The nanobody in these steps covers a patch of a putative cupin barrel protein from Nitrosopumilus. The patch is mostly loops, with short stretches of strand and a helix at its edge, and it mixes charged groups, nonpolar side chains and exposed backbone.

Target sequence: MKNHPFDFHGSQFTIKVLSSESSNRYTVLDILHAPNIGPAAHQHPAGPETFHIVEGNYEFFLNGESIVAKAGDTVCVPTGALHRFVTGEKGGHAIVISPPNLEFYFWEVSKLLSERKVPFEEESEIGKKYGQIFSDGSKHWD

Starting nanobody: DVQLQESGGGLVQAGGSLRLSCAASGSISDLNTIGWWRQAPGKEREFVARITKNGYTKLADSVKGRFTISIDSAENTLALQMNRLKPEDTAVYYCFAIYRKFYWGQGTQVTVSS

This is the structural model for those sequences.
Amino acid sequence: MKNHPFDFHGSQFTIKVLSSESSNRYTVLDILHAPNIGPAAHQHPAGPETFHIVEGNYEFFLNGESIVAKAGDTVCVPTGALHRFVTGEKGGHAIVISPPNLEFYFWEVSKLLSERKVPFEEESEIGKKYGQIFSDGSKHWD
Amino acid sequence: DVQLQESGGGLVQAGGSLRLSCAASGSISDLNTIGWWRQAPGKEREFVARITKNGYTKLADSVKGRFTISIDSAENTLALQMNRLKPEDTAVYYCFAIYRKFYWGQGTQVTVSS
Repeated sequence: MKNHPFDFHGSQFTIKVLSSESSNRYTVLDILHAPNIGPAAHQHPAGPETFHIVEGNYEFFLNGESIVAKAGDTVCVPTGALHRFVTGEKGGHAIVISPPNLEFYFWEVSKLLSERKVPFEEESEIGKKYGQIFSDGSKHWD
Repeated sequence: DVQLQESGGGLVQAGGSLRLSCAASGSISDLNTIGWWRQAPGKEREFVARITKNGYTKLADSVKGRFTISIDSAENTLALQMNRLKPEDTAVYYCFAIYRKFYWGQGTQVTVSS
């Protein structure tokens, strides 16, 4: 699981820090995001999420505002804040410090996606288990 | 390291078709994602299409319904079938892949005359 790259909706995720290693305080993900892609709007009740942009351009939509981030920028999503992002034409590379247990949402969904198509509603139910709460499925990694 | 080589570009009349190919040095089925970018004269590179190792596809809105992306596992190649071509599709088309880092091909020219 840790340090094993996996596909998640066309982006490559690698878990760098498991929640168990941080005493259940956070997980750290290294993500190579495909171009012009991002998640449906969602929130994390278990803690904040910080994106450090290594390469590429990201447009974040956070509490009704748009934030453009590029290499070297850091974006903090406060606990419970509704957000999404879209990568630019060159995709992106980000280090993401996420709330605890969120790595299991990505891992569990990635395993299912490797076997079959997964309806958004099924991803959303798995998200509820691990602190990924979607408002709806609009533009989900689309 | 993954090496990518595009082919199949050329000159075509508006309304015509072309099929681009991208050969990969390693097994294409091991790549996280493989796809196409393009760069028109005087413009930034733009995303065209990609396919994941699990077979999921995405196409840019500007090419939906006209372009199709596919993998030929037997030939170890990625293909882009381009139908109903328009002059605005004129660009250098680049193959790209995601596998532990980004990889880019050298590009193939597509020119669509009116």

Nothing here is measured: all structures and effects on binding come from computational prediction. Numbering runs sequentially along each chain rather than following an antibody scheme. Each step applies swaps to the parent sequence, the best design so far.

## Step 1: R50L/F96L

The binder's Arg50, in CDR2, grazes target His9, Ile37 and Trp141, while Phe96, in CDR3, rests on target Pro35. Can leucine replace both?

Prediction: The variant is predicted to bind far worse. No reliable pose emerges, and neither swap can be singled out.

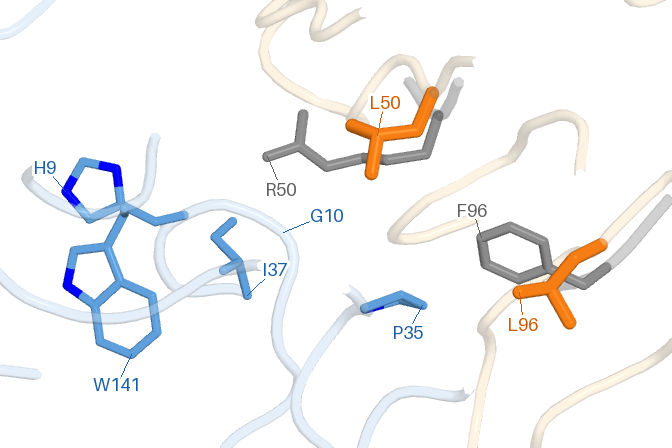
R50L/F96L near target His9, Pro35 and Ile37, with old side chains gray, new ones orange and target residues blue. The close-ups each come from a single predicted structure, whose polar contacts are dashed; the discussion ignores those that don't recur across predictions.

## Step 2: N54Q

Asn54, in the binder's CDR2, hydrogen-bonds to target Asp7. What does a longer amide do?

Prediction: N54Q is predicted to boost binding and joins the parent sequence. Glutamine keeps the Asp7 bond, packs against target His9 and bonds to the Gly10 backbone. Its extra reach probably helps, although contacts elsewhere also rearrange.

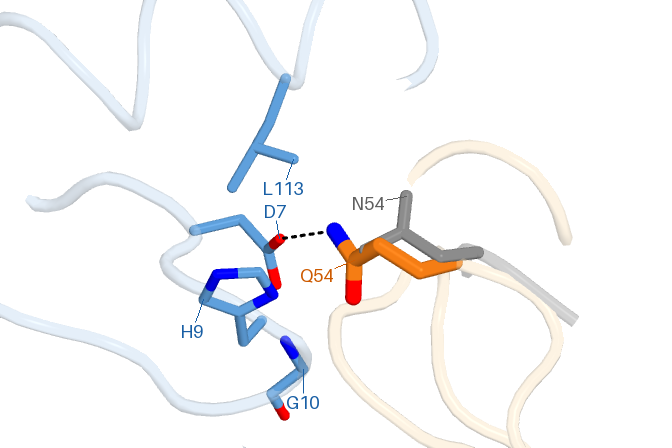
N54Q with target Asp7, His9 and Gly10, the old binder overlaid on the new pose.

## Step 3: N32R/F96L

Asn32, in the binder's CDR1, bonds to target Asp7 and lies against Gly10, Ser11 and Gln12; Phe96 sits on target Pro35. How do arginine and leucine fare there?

Prediction: The pair underperforms badly in silico, with no dependable pose. Arginine could complement aspartate's charge but may be too long, and the smaller leucine may also contribute.

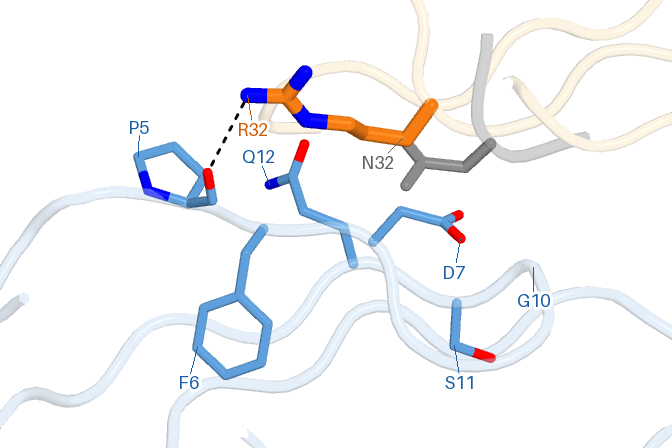
N32R beside target Asp7, Gly10 and Gln12.

## Step 4: R50Q

The binder's Arg50 now bonds to the backbone of target Pro35 and Asn36 and packs against Ile37. Can glutamine do this job?

Prediction: R50Q is predicted to diminish binding sharply. Of those contacts, only the Pro35 bond survives, and binder Gln54 loses target His9 and Gly10. Arginine's length and multiple hydrogen-bond donors seem to suit this exposed backbone.

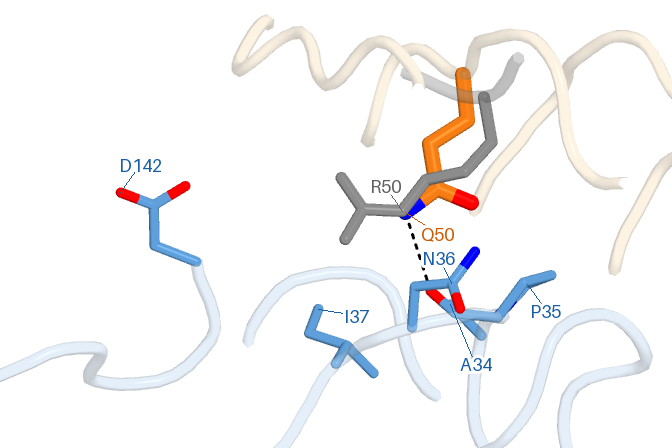
R50Q beside target Pro35, Asn36 and Ile37.

## Step 5: N32L

What if the binder's Asn32, bonded to target Asp7 and nestled against Gly10 through Gln12, becomes leucine?

Prediction: This swap is predicted to bind much worse, and the model cannot place the binder confidently. Leucine is similar in size but its side chain cannot hydrogen-bond, suggesting that the amide matters.

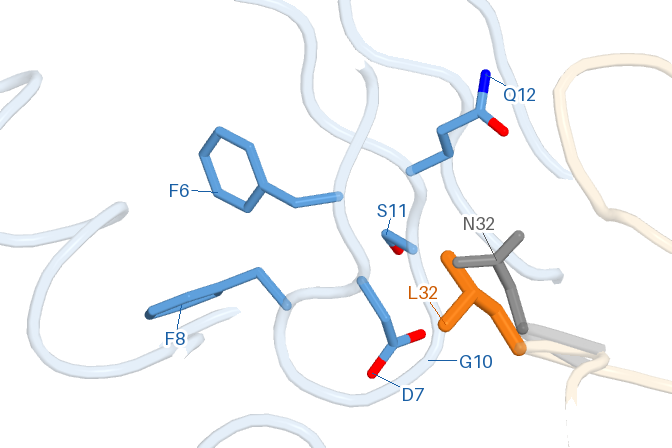
N32L near target Asp7, Gly10 and Gln12, with the variant overlaid on the earlier pose.

## Step 6: R100E/F102Y

In the binder's CDR3, Arg100 bonds through its backbone to target Gln12, and Phe102 brushes target Leu32, His33, Lys90 and Gly92. What follows from a charge reversal and an added hydroxyl?

Prediction: Together they underperform heavily in silico. With no trustworthy pose, contacts cannot show which swap is responsible.

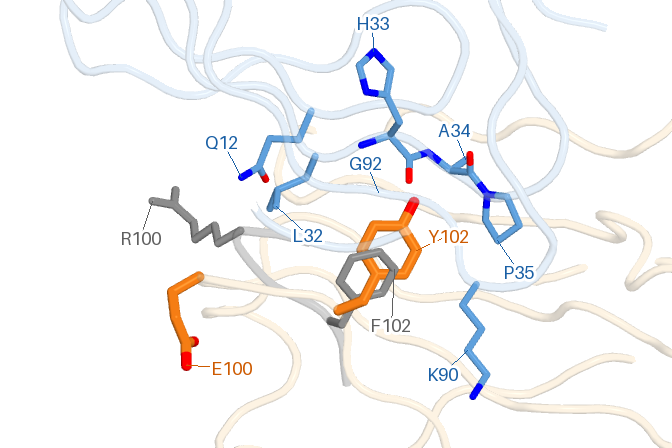
R100E/F102Y near target Gln12, Leu32 and His33.

## Step 7: K101R

Lys101, in the binder's CDR3, only skims target Leu32. Does a different positive side chain matter?

Prediction: K101R is predicted to bind worse. Arginine skims the same leucine, so the contacts leave the decline unexplained.

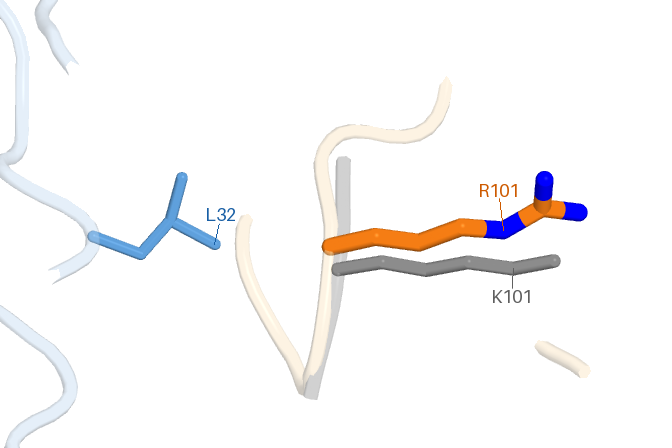
K101R beside target Leu32.

## Step 8: N32L/Y56W

The binder's Asn32 bonds to target Asp7, and Tyr56, in CDR2, leans on target Asp142. What happens with leucine and a larger ring?

Prediction: The combination is predicted to diminish binding greatly. The pose shifts: binder Leu32 meets target Phe6 and Gln12, while Trp56 lies along target Ser114 through Arg116, bonding to the Ser114 backbone. These contacts apparently cannot make up for the lost amide and the displacement.

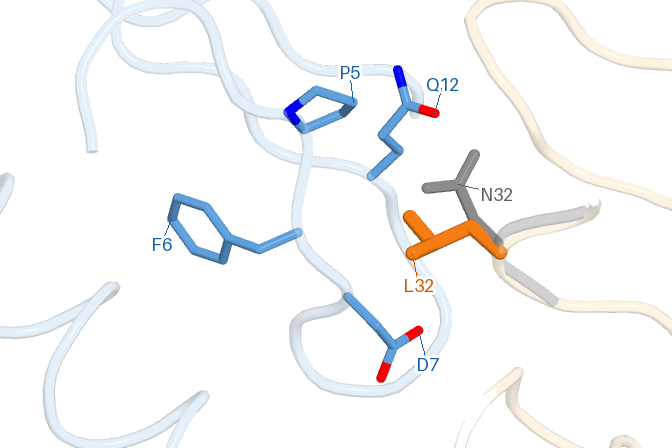
N32L with target Phe6, Asp7 and Gln12, the old binder overlaid on the new pose.

## Step 9: T52F/F102V

Thr52, in the binder's CDR2, packs against target Gly10, and Phe102 lightly touches the area around target Leu32 and His33. Can one position grow while the other shrinks?

Prediction: The variant is predicted to bind far worse and finds no convincing pose. Phenylalanine may crowd the glycine loop, or valine may fall short of the target.

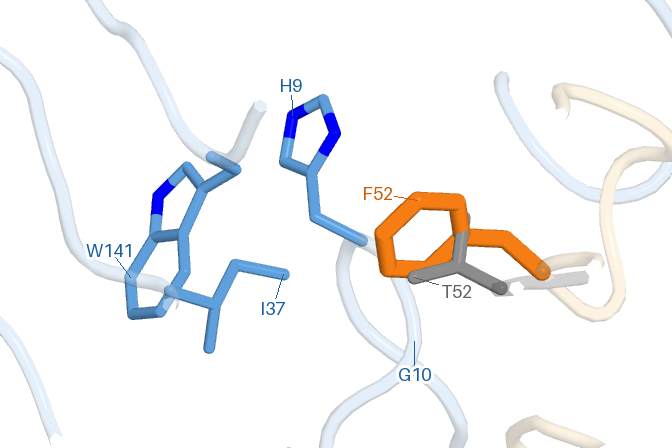
T52F near target His9, Gly10 and Ile37.

## Step 10: I98L/F102Y

In the binder's CDR3, Ile98 packs against target Ala34, while Phe102 grazes target Leu32 and His33. What do leucine and tyrosine bring?

Prediction: The pair outperforms by a wide margin in silico, and both swaps enter the parent sequence. Binder Leu98 covers target Leu32 as well as Ala34, while Tyr102 packs on Leu32 and bonds to the His33 backbone. Fuller nonpolar packing plus a polar anchor is a plausible reason, but neither swap is tested alone. Tyrosine also appears in step 6, so that loss may stem from R100E.

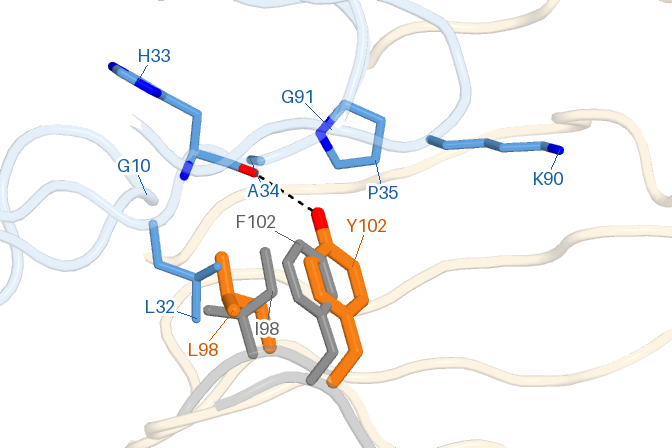
I98L/F102Y with target Leu32, His33 and Ala34.

## Step 11: N32D/R100Y

The binder's Asn32 contacts target Asp7 and Gly10, and the Arg100 backbone bonds to target Gln12. How do aspartate and tyrosine compare?

Prediction: They are predicted to diminish binding steeply. Both hydrogen bonds vanish, leaving glancing contacts with target Gln12 and Leu32. The new aspartate may be repelled by Asp7, though R100Y could share the blame.

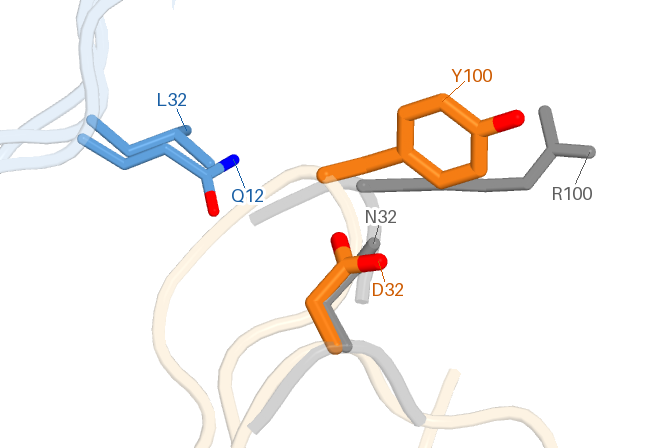
N32D/R100Y near target Gln12 and Leu32, with the old binder overlaid on the new pose.

## Step 12: T33D/Y102A

Thr33, in the binder's CDR1, bonds to the target's Gly10 backbone and touches Ala34; Tyr102 engages target Leu32 and His33. Can aspartate and alanine stand in?

Prediction: The variant underperforms severely in silico, without a credible pose. Losing the ring and placing a charge beside backbone carbonyls are both possible causes.

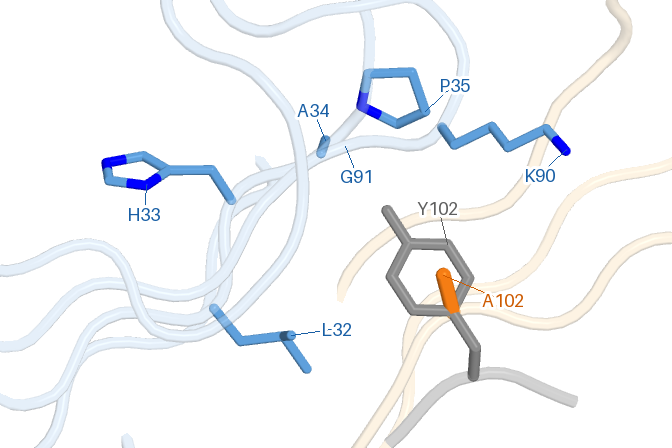
Y102A near target Leu32, His33 and Lys90.

## Step 13: K58S

Lys58, in the binder's CDR2, lies against target Asn36. What does a small hydroxyl side chain change?

Prediction: K58S is predicted to bind much worse. Serine bonds to target Asp142, but the binder's framework loses ground: Trp37 gives up its bond to the target's Glu89 backbone, and Phe47 leaves Pro35 and Glu89. Lysine may help keep this face seated.

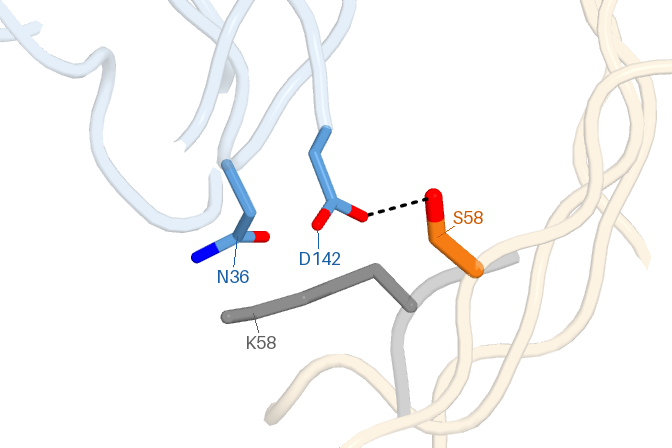
K58S with target Asn36 and Asp142.

## Step 14: N32H/L98S

The binder's Asn32 bonds to target Asp7, and Leu98 covers target Leu32 and Ala34. Do histidine and serine suit these sites?

Prediction: These swaps are predicted to diminish binding drastically, and the pose is uncertain. Histidine may fit the amide's site poorly, and serine offers little nonpolar surface; their effects cannot be separated.

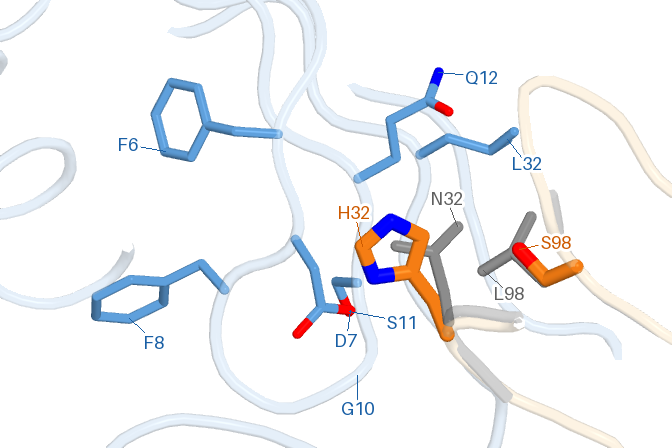
N32H/L98S near target Asp7, Gln12 and Leu32, with the variant overlaid on the earlier pose.

## Step 15: K58N

What if the binder's Lys58, resting on target Asn36, becomes asparagine?

Prediction: The swap underperforms in silico, though less than serine does. Asparagine bonds to Asn36, yet binder Trp37 again loses target Glu89, and Phe47 loses Asn36. With either shorter side chain, a new local bond seems not to repay the disturbed framework contacts.

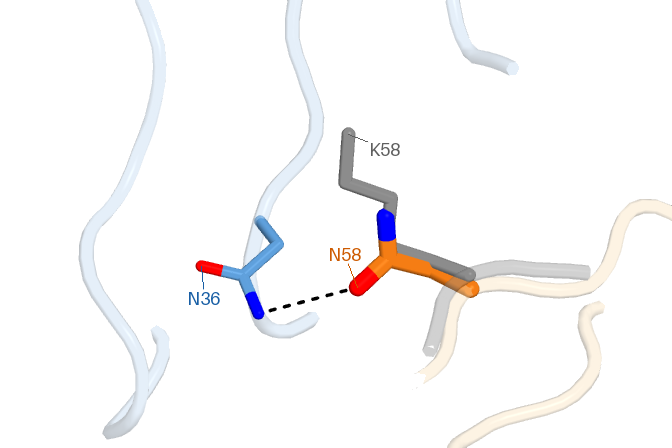
K58N beside target Asn36.

## Step 16: K101H

The binder's Lys101 makes only slight contact with target Leu32. How does histidine do?

Prediction: K101H performs about the same in silico, so the parent sequence keeps lysine. Histidine is just as peripheral, and the contacts do not show why it is tolerated when arginine is not.

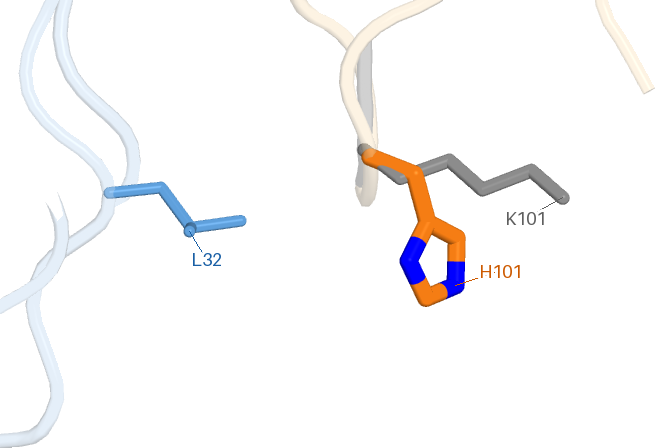
K101H beside target Leu32.

## Step 17: R50W/R100S

The binder's Arg50 bonds to the backbone of target Pro35, Asn36 and Asp142 and touches Ile37; the Arg100 backbone bonds to target Gln12. Can tryptophan and serine take over?

Prediction: This design is predicted to bind far worse. Tryptophan packs on target Gly10, Ala34 and Ile37 but retains only the Pro35 bond, and serine loses the Gln12 bond. As with R50Q, the missing arginine network is a likely cost, though R100S may add to it.

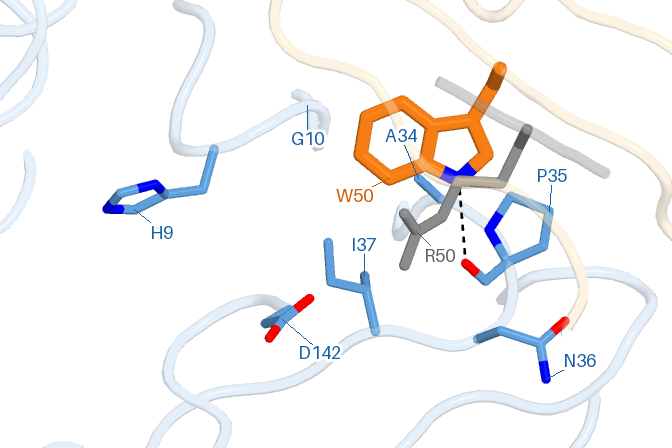
R50W with target Pro35, Asn36, Ile37 and Asp142.

## Step 18: Q54R/R100G

The binder's Gln54 bonds to target Asp7 and the Gly10 backbone and packs on His9; Arg100 bonds through its backbone to target Gln12. What do arginine and glycine do here?

Prediction: The pair strongly underperforms in silico. Binder Arg54 lies against target His9 and Leu113 without glutamine's hydrogen bonds, perhaps because it is too long. Glycine keeps the Gln12 bond but may loosen CDR3.

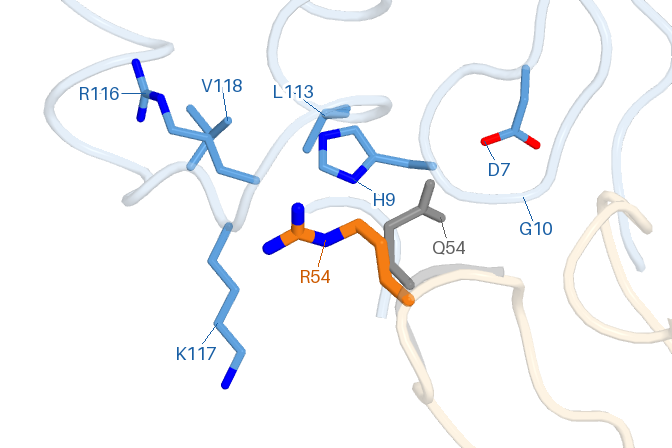
Q54R with target Asp7, His9, Gly10 and Leu113.

## The resulting design

The best design overall carries N54Q/I98L/F102Y. It is predicted to bind far better than the starting nanobody, with a confidently modelled interface.

Final sequence: DVQLQESGGGLVQAGGSLRLSCAASGSISDLNTIGWWRQAPGKEREFVARITKQGYTKLADSVKGRFTISIDSAENTLALQMNRLKPEDTAVYYCFALYRKYYWGQGTQVTVSS

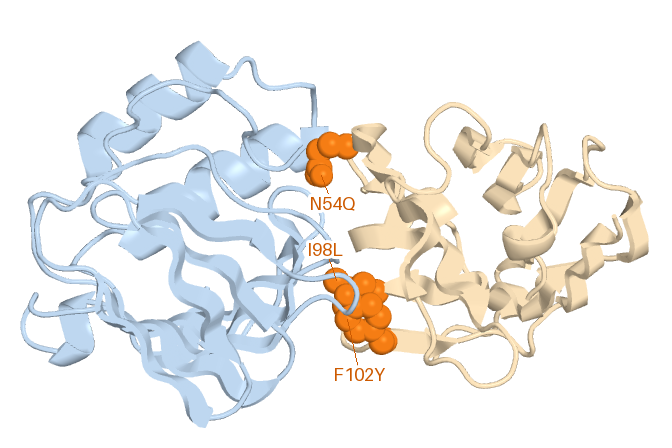
The final complex, with the target pale blue, the binder pale orange and the side chains that differ from the start as orange spheres.

## What this target wants

Around target Asp7 and Gly10, the predictions favor neutral hydrogen-bonding side chains on the binder: Asn32 and Gln54, with Thr33 and Thr52 alongside. Along the backbone of target Pro35, Asn36 and Asp142, they favor the long, donor-rich Arg50. Over target Leu32, His33 and Ala34, they favor nonpolar Leu98 together with Tyr102, an aromatic that can also hydrogen-bond.

The binder's framework contributes too, with Trp37, Glu44 and Phe47 spanning target Pro35, Asn36, Glu89 and Lys90; Glu44 forms a salt bridge to that lysine. Keeping binder Lys58 appears to support this arrangement. Binder Phe96 and Arg100 are prudent to retain, though they are only ever changed alongside other swaps.

On the binder, the predictions argue against replacing the amide at 32, shortening the side chain at 58, removing arginine from 50 or introducing it at 101. A new hydrogen bond or a larger ring offers no predicted gain here when established contacts are lost with it.